# Side-chain changes in a minibinder against a DUF3024 protein

The target is the DUF3024 domain-containing protein from Flavilitoribacter nigricans.

Target sequence: MLEKVAQIFKLQHRNQHLYVMEEKQALAKARYYAMEYVEENRPPLHLRDKVDLGFSLDNRELRIFEIRPVYNDPEIKIESDVARAKYIKSRDIWKVYWKRANGNWEPYRPGGDSEVDDITEFFSLLDEDKYGAFWG

Starting minibinder: MISLEELLEAFRSADFDELSEEELDARFEELLLRGSGGSGDRREAFEALMDAFDRIIAEEREER

Predicted structure:
């Protein structure tokens, strides 16, 4: 009885640790590839004061956005979200979202499924942009 | 700078609970940024970090 309970506890602790490691790896991977994506896709230096590209990764959500000055003050920049990917830790997958013309975020379902197993697939979807959902 | 071996040791030990998730996230970000004295150095740091995660995850999955 006690040996069985102790073994169940060890298995539960190990499974919890596995999920944490998978999440940390997924987030580190997302940060790295977002950095690479932004660097590869930023406008030329002389245009960056008018439009630039950025990302943030916070609360298990990756955001890709454009950076533009407000109309009447070039010192004030605003972010205009292009795409989001939310990490679903129970499944170790990312759910992909796009912004509709009405300003609402909806799951991106180019083939009926909005999920990708690896964050690199998210960036491939952005590059393909099959329906003009991200870049217009 | 905290080495990749130090991160691996932290991930394998019960001492994982001594660092908050925010502190671990900050250390991962620091490693990736600090390892990036140039783009090649950043890629090498990233690949080493992914290899460390792969090893730990594989070990956890193989435990009986």
């Amino acid at each position: 009885m006690l040996e069985k309970v102790a073994q169940i506890f060890k298995l539960q602790h190990r499974n919890q640790h596995l999920y944490v490691m998978e999440e940390k790896q997924a987030l580190a991977k997302a940060r790295y590839y977002a950095m690479e994506y932004v660097e590869e896709n930023r406008p030329p230096l002389h245009l960056r004061d008018k439009v630039d590209l950025g990302f943030s990764l916070d609360n298990r959500e990756l955001r890709i956005f454009e950076i533009r000055p407000v109309y009447n003050d070039p010192e004030i920049k605003i972010e205009s979200d292009v795409a989001r990917a939310k990490y679903i830790k129970s499944r170790d997958i990312w759910k992909v979202y796009w912004k509709r013309a009405n300003g609402n975020w909806e799951p991106y379902r180019p083939g009926g499924d909005s999920e990708v197993d690896d964050i690199t697939e998210f960036f491939s979807l952005l590059d393909e942009d099959k329906y003009g959902a991200f870049w217009g | 700078m905290i080495s990749l071996e130090e991160l691996l040791e932290a991930f394998r030990s019960a001492d994982f609970d001594e660092l908050s998730e925010e502190e671990l996230d900050a250390r991962f970000e620091e490693l990736l940024l600090r390892g990036s004295g140039g783009s090649g150095d950043r890629r090498e740091a990233f690949e080493a970090l992914m290899d460390a995660f792969d090893r730990i995850i594989a070990e956890e999955r193989e435990e009986r």

All structures and outcomes here are computed predictions, and none has been confirmed by experiment.

## Step 1: E60→G

In the starting design, the first baseline, binder E60 on helix 3 hydrogen-bonds to target H17 and rests against H17 and L18. With glycine, predicted affinity is far lower. The variant cannot be placed reliably, probably because glycine removes those contacts and loosens the helix.

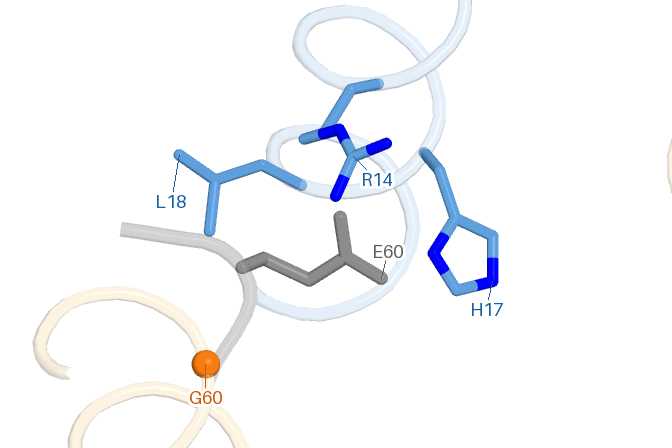
E60→G overlaid on the earlier pose near target R14, H17 and L18, with the old side chain gray, the new residue orange and the target blue. Here and below, any dashes link polar atoms that lie close in one sampled model; only those that persist from model to model count as bonds in the text.

## Step 2: R42→F + F53→M

On binder helix 3, R42 lies against target Y32, and F53 covers target M21, K24 and Q25. The pair is predicted to diminish binding. No dependable pose emerges, and the effects of the two changes cannot be separated.

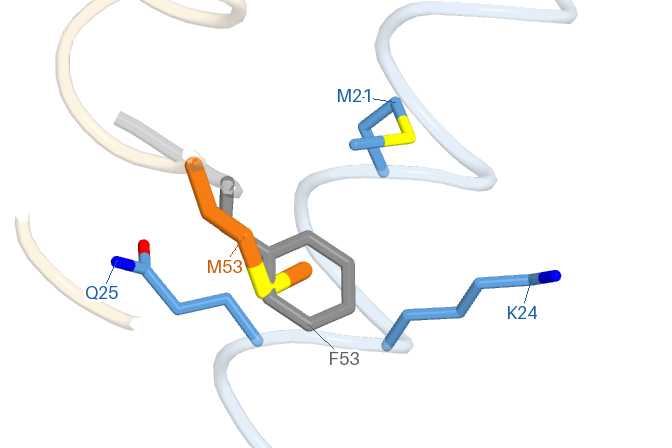
F53→M beside target M21, K24 and Q25.

## Step 3: F46→Y

Binder F46, also on helix 3, nestles against target K29, Y32 and Y33. The tyrosine variant falls far behind in the prediction. Its pose is uncertain, but the added hydroxyl may be crowded or buried without a partner.

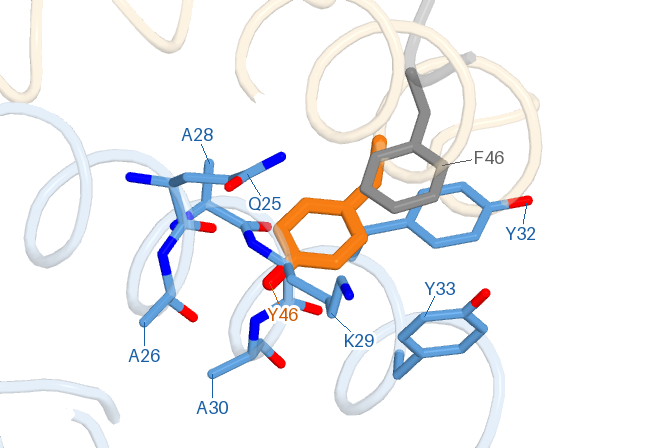
F46→Y overlaid on the earlier pose, with target residues including K29, Y32 and Y33.

## Step 4: R43→K

Binder R43, on helix 3, only grazes target Y32. Predicted affinity is about the same with lysine, and the baseline stands. Lysine keeps both the charge and the marginal contact.

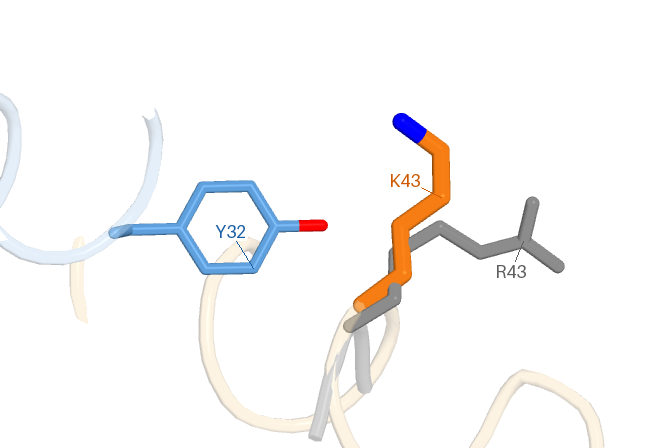
R43→K beside target Y32.

## Step 5: F11→L + D25→N

Binder F11 on helix 1 leans on target M21, while binder D25 on helix 2 has no consistent partner. Together the changes are predicted to boost binding, and both enter the baseline.

L11 scarcely reaches M21, but N25 meets target R31 and hydrogen-bonds to the backbone of target L57. Binder E21 and L32 also gain contacts with target N59 and Y32, respectively. Asparagine can donate a hydrogen bond that aspartate cannot, which may help, although neither change is tested alone.

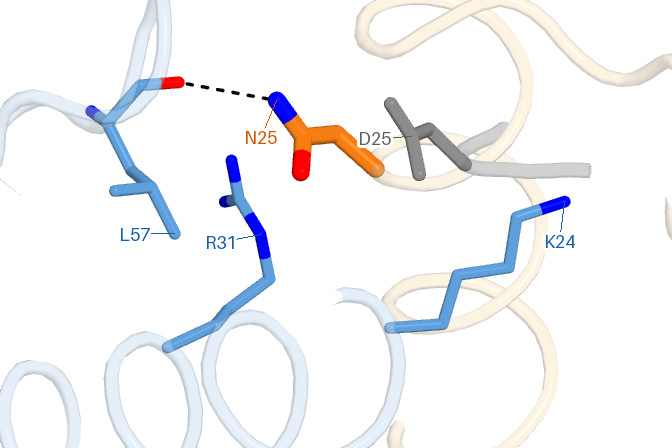
D25→N with target K24, R31 and L57.

## Step 6: E21→Q

Binder E21, on helix 2, contacts target L27, D58, N59 and R60, hydrogen-bonding to the backbone of the last two. The glutamine variant is expected to be a stronger binder and becomes the baseline.

Q21 merely brushes this patch, so its own contacts do not explain the gain. Removing a negative charge near target D58 may help. Elsewhere, binder R43 replaces R42 in a salt bridge with target E36, and binder R64 hydrogen-bonds to target N15.

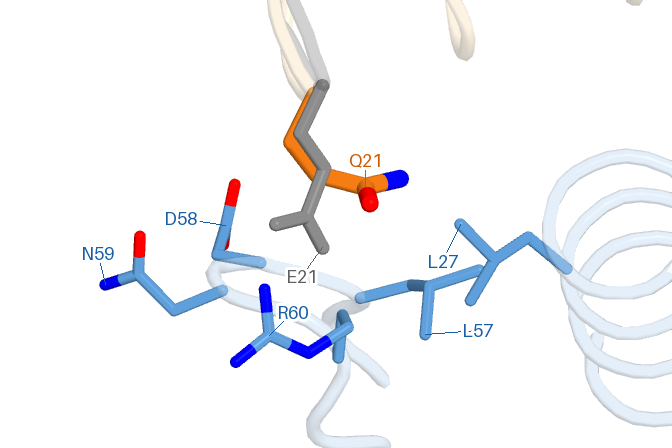
Binder E21→Q with target L27, L57, D58, N59 and R60.

## Step 7: L19→R

Binder L19, in the loop before helix 2, lightly touches target K24. Arginine is predicted to diminish binding sharply. It finds no stable partner, and binder D17 loses its hydrogen bond to target H17. A positive charge near K24 may unsettle the loop.

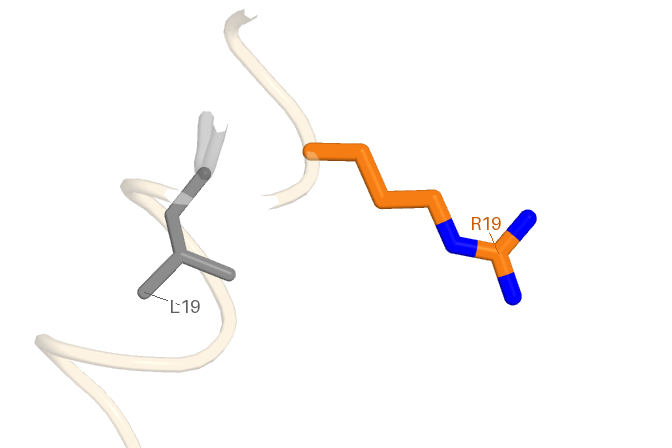
L19→R with the old binder overlaid on the new pose and no target residue close enough to draw.

## Step 8: I57→Q

Binder I57, on helix 3, sits against target L18, M21, E22 and Q25. Glutamine comes out behind in the prediction. It still reaches L18 and M21 and adds a hydrogen bond to Q25, but a polar amide probably suits these greasy neighbours less well than isoleucine.

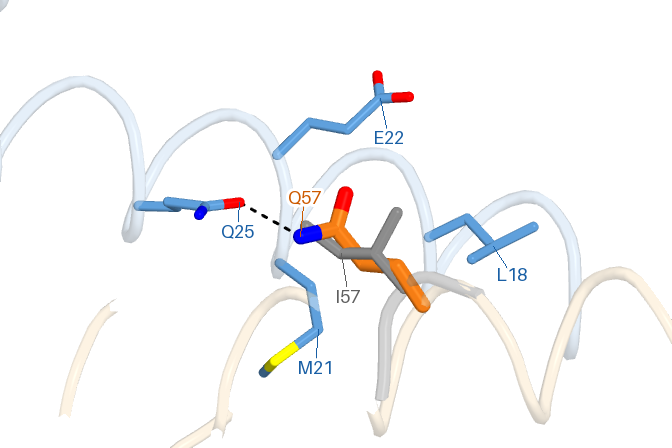
I57→Q among target L18, M21, E22 and Q25.

## Step 9: R64→A

Binder R64, the C-terminal residue, hydrogen-bonds to target N15 and contacts target L18. Alanine leaves predicted affinity essentially level and is not adopted. It only skims target R14 and N15, suggesting that the arginine's contacts contribute little.

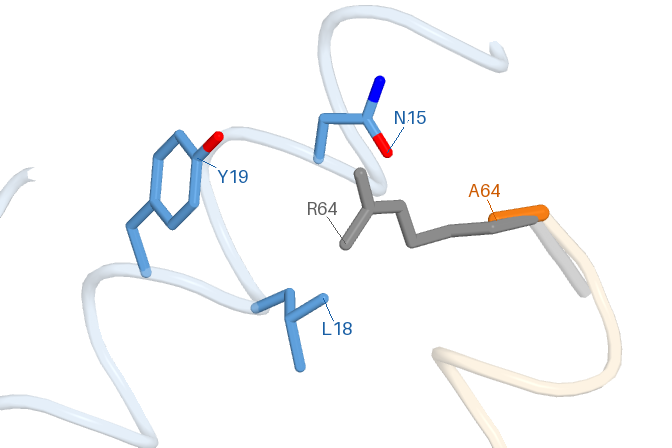
R64→A near target N15, L18 and Y19.

## Step 10: R42→P

In the present baseline, binder R42 makes only glancing contact with target Y32 and M35. Predicted affinity is lower with proline. A faint Y32 contact remains, so the cost may instead come from proline straining helix 3.

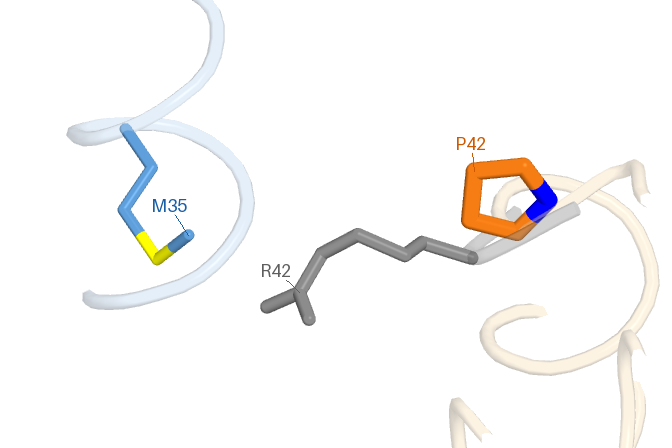
R42→P near target M35.

## Step 11: F53→V

Binder F53 still spans target M21, K24 and Q25. Valine comes out ahead in the prediction and is carried forward.

V53 contacts only Q25, while the backbone of binder F16 hydrogen-bonds to target K24 and binder Q21 bonds to that lysine's backbone. Binder D17 settles against target H17, although binder N25 leaves target R31. Removing the ring plausibly lets the loop and helix 2 fit around K24.

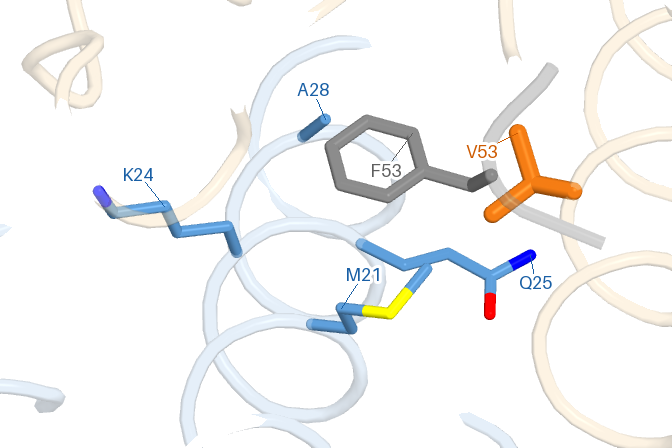
F53→V with target M21, K24, Q25 and A28.

## Step 12: R64→A

In the new baseline, binder R64 rests against target R14. Alanine makes no appreciable difference to predicted affinity, and arginine stays. The R14 contact survives, so it apparently needs no long side chain.

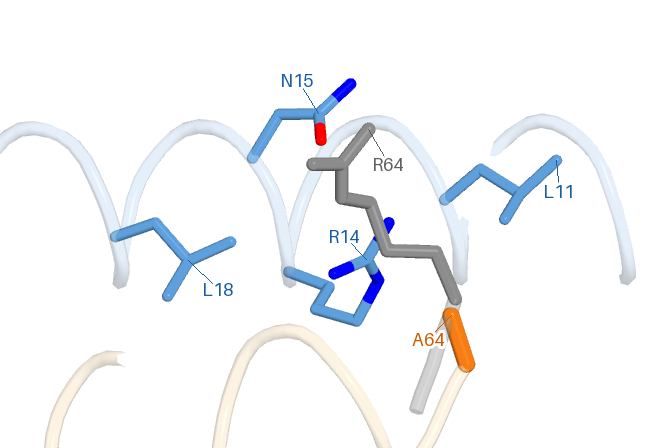
R64→A with target L11, R14, N15 and L18.

## Step 13: E29→R

Binder E29, on helix 2, forms a salt bridge with target R31. The arginine variant is expected to be a much weaker binder. R29 has no lasting contact, the pose shifts, and binder F16 and D17 lose interactions with target M21, K24 and H17. Repulsion from R31 is a likely cause.

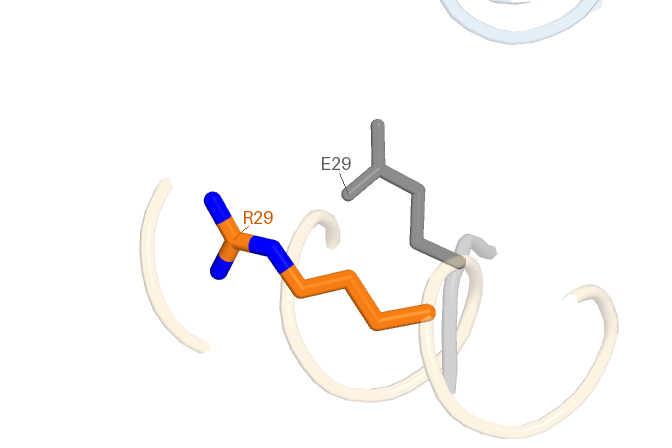
E29→R with the old binder overlaid on the new pose and no target residue within drawing range.

## Step 14: F16→M + F46→M

Binder F16, in the loop, lies on target M21 and bonds through its backbone to target K24, while binder F46 contacts target K29, Y32 and Y33. Predicted affinity is far lower for the pair. No trustworthy pose results. Flexible methionines may replace flat rings poorly, but either change could be responsible.

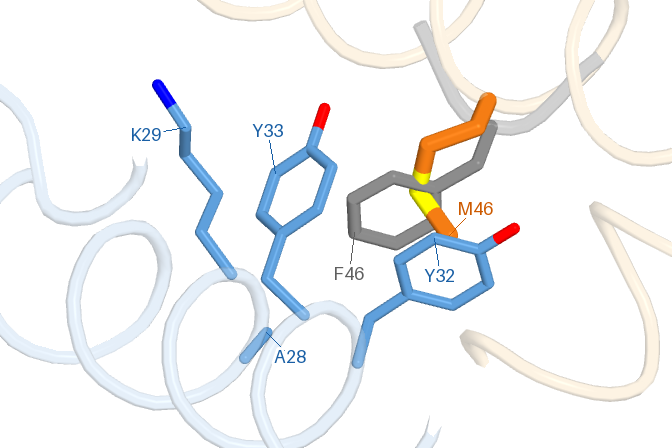
F46→M overlaid on the earlier pose with target A28, K29, Y32 and Y33.

## Step 15: D54→S

Binder D54, on helix 3, hydrogen-bonds to target Q25. The serine variant roughly ties in the prediction, leaving the baseline unchanged. Serine preserves the bond, so a negative charge seems unnecessary here.

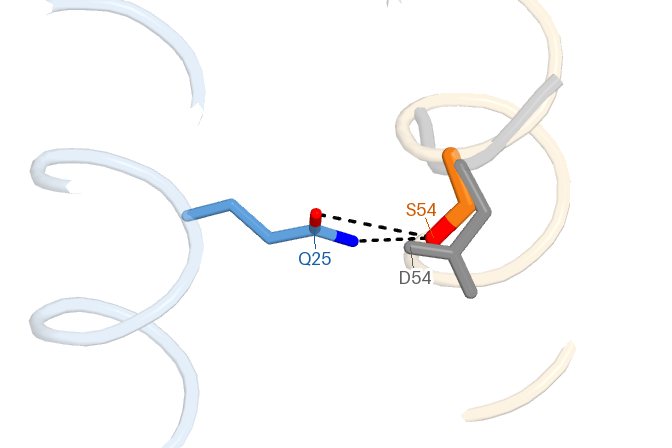
D54→S beside target Q25.

## Step 16: Q21→V

Binder Q21 now contacts target K24 and L27 and hydrogen-bonds to the K24 backbone. Valine is predicted to diminish binding greatly. Only its contact with L27 remains, presumably because a short, nonpolar side chain can neither reach K24 nor bond to it.

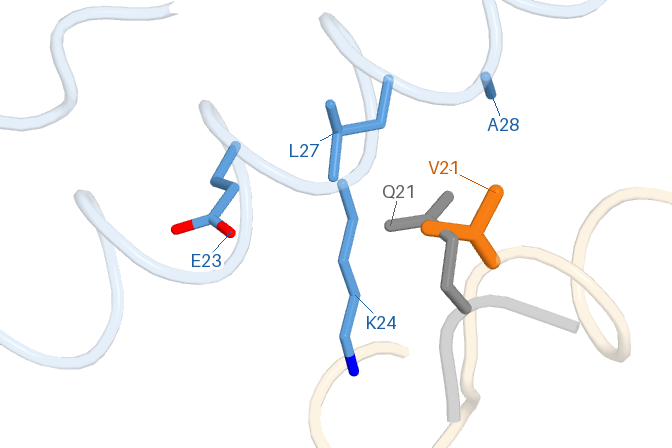
Binder Q21→V with target E23, K24, L27 and A28.

## Step 17: L49→V + D54→S

On binder helix 3, L49 has no regular target contact, and D54 bonds to target Q25. This pair comes out ahead in the prediction and is retained.

S54 keeps the bond, and V49 remains out of contact. Binder R43 gains target Y33, while binder E29 loses its salt bridge to target R31. Because D54→S alone is neutral, the gain points to L49→V or the combination, perhaps through altered packing within the binder.

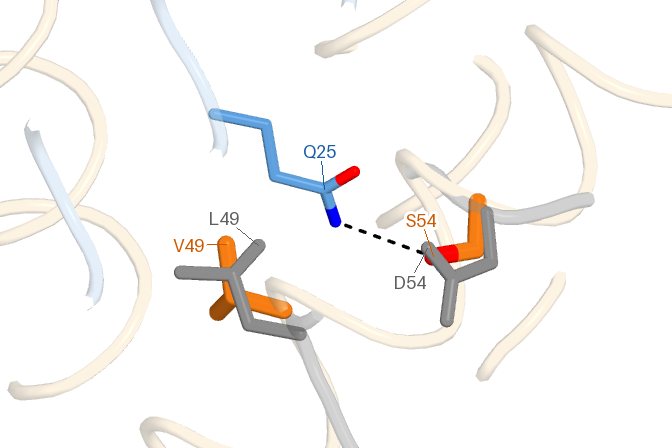
L49→V + D54→S with target Q25.

## The resulting design

The best design comes from step 17 and carries F11→L + E21→Q + D25→N + L49→V + F53→V + D54→S. Its predicted affinity is far higher than that of the starting design, and its interface is modelled with confidence.

Final sequence: MISLEELLEALRSADFDELSQEELNARFEELLLRGSGGSGDRREAFEAVMDAVSRIIAEEREER

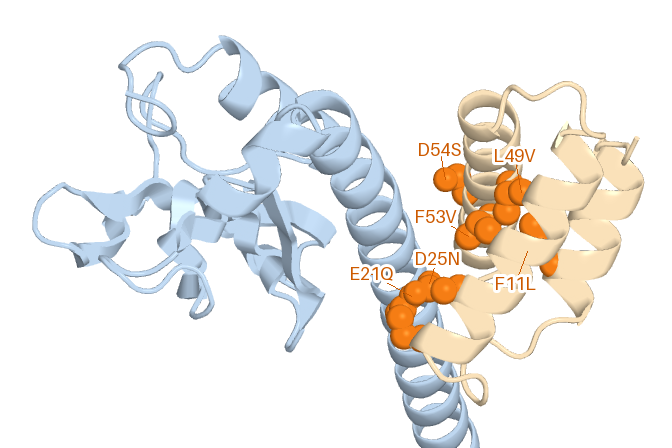
The final complex, with the target pale blue, the binder pale orange and the changed side chains as orange spheres.

## What the target wants from a binder

The predictions favor a binder whose helix 3 runs along the helical target surface from R14 to E36. Along it, they favor phenylalanine at binder position 46 against target K29, Y32 and Y33, a hydrophobic side chain at 57 against target M21, and glutamate at 60 bonding to target H17. Beside target Q25, valine is preferred to phenylalanine at binder position 53, and either serine or aspartate supplies the hydrogen bond at 54.

Around target K24, they favor glutamine over glutamate or valine at binder position 21, with the loop backbone free to hydrogen-bond to the lysine. Binder F16 stays against target M21, though its role is not isolated. L11, N25 and V49 are supported only as members of pairs, while lysine at 43 and alanine at 64 are tolerated.

The predictions disfavor arginine at binder positions 19 and 29, near target K24 and R31. On binder helix 3, they argue against proline at 42, tyrosine at 46, glutamine at 57 and glycine at 60.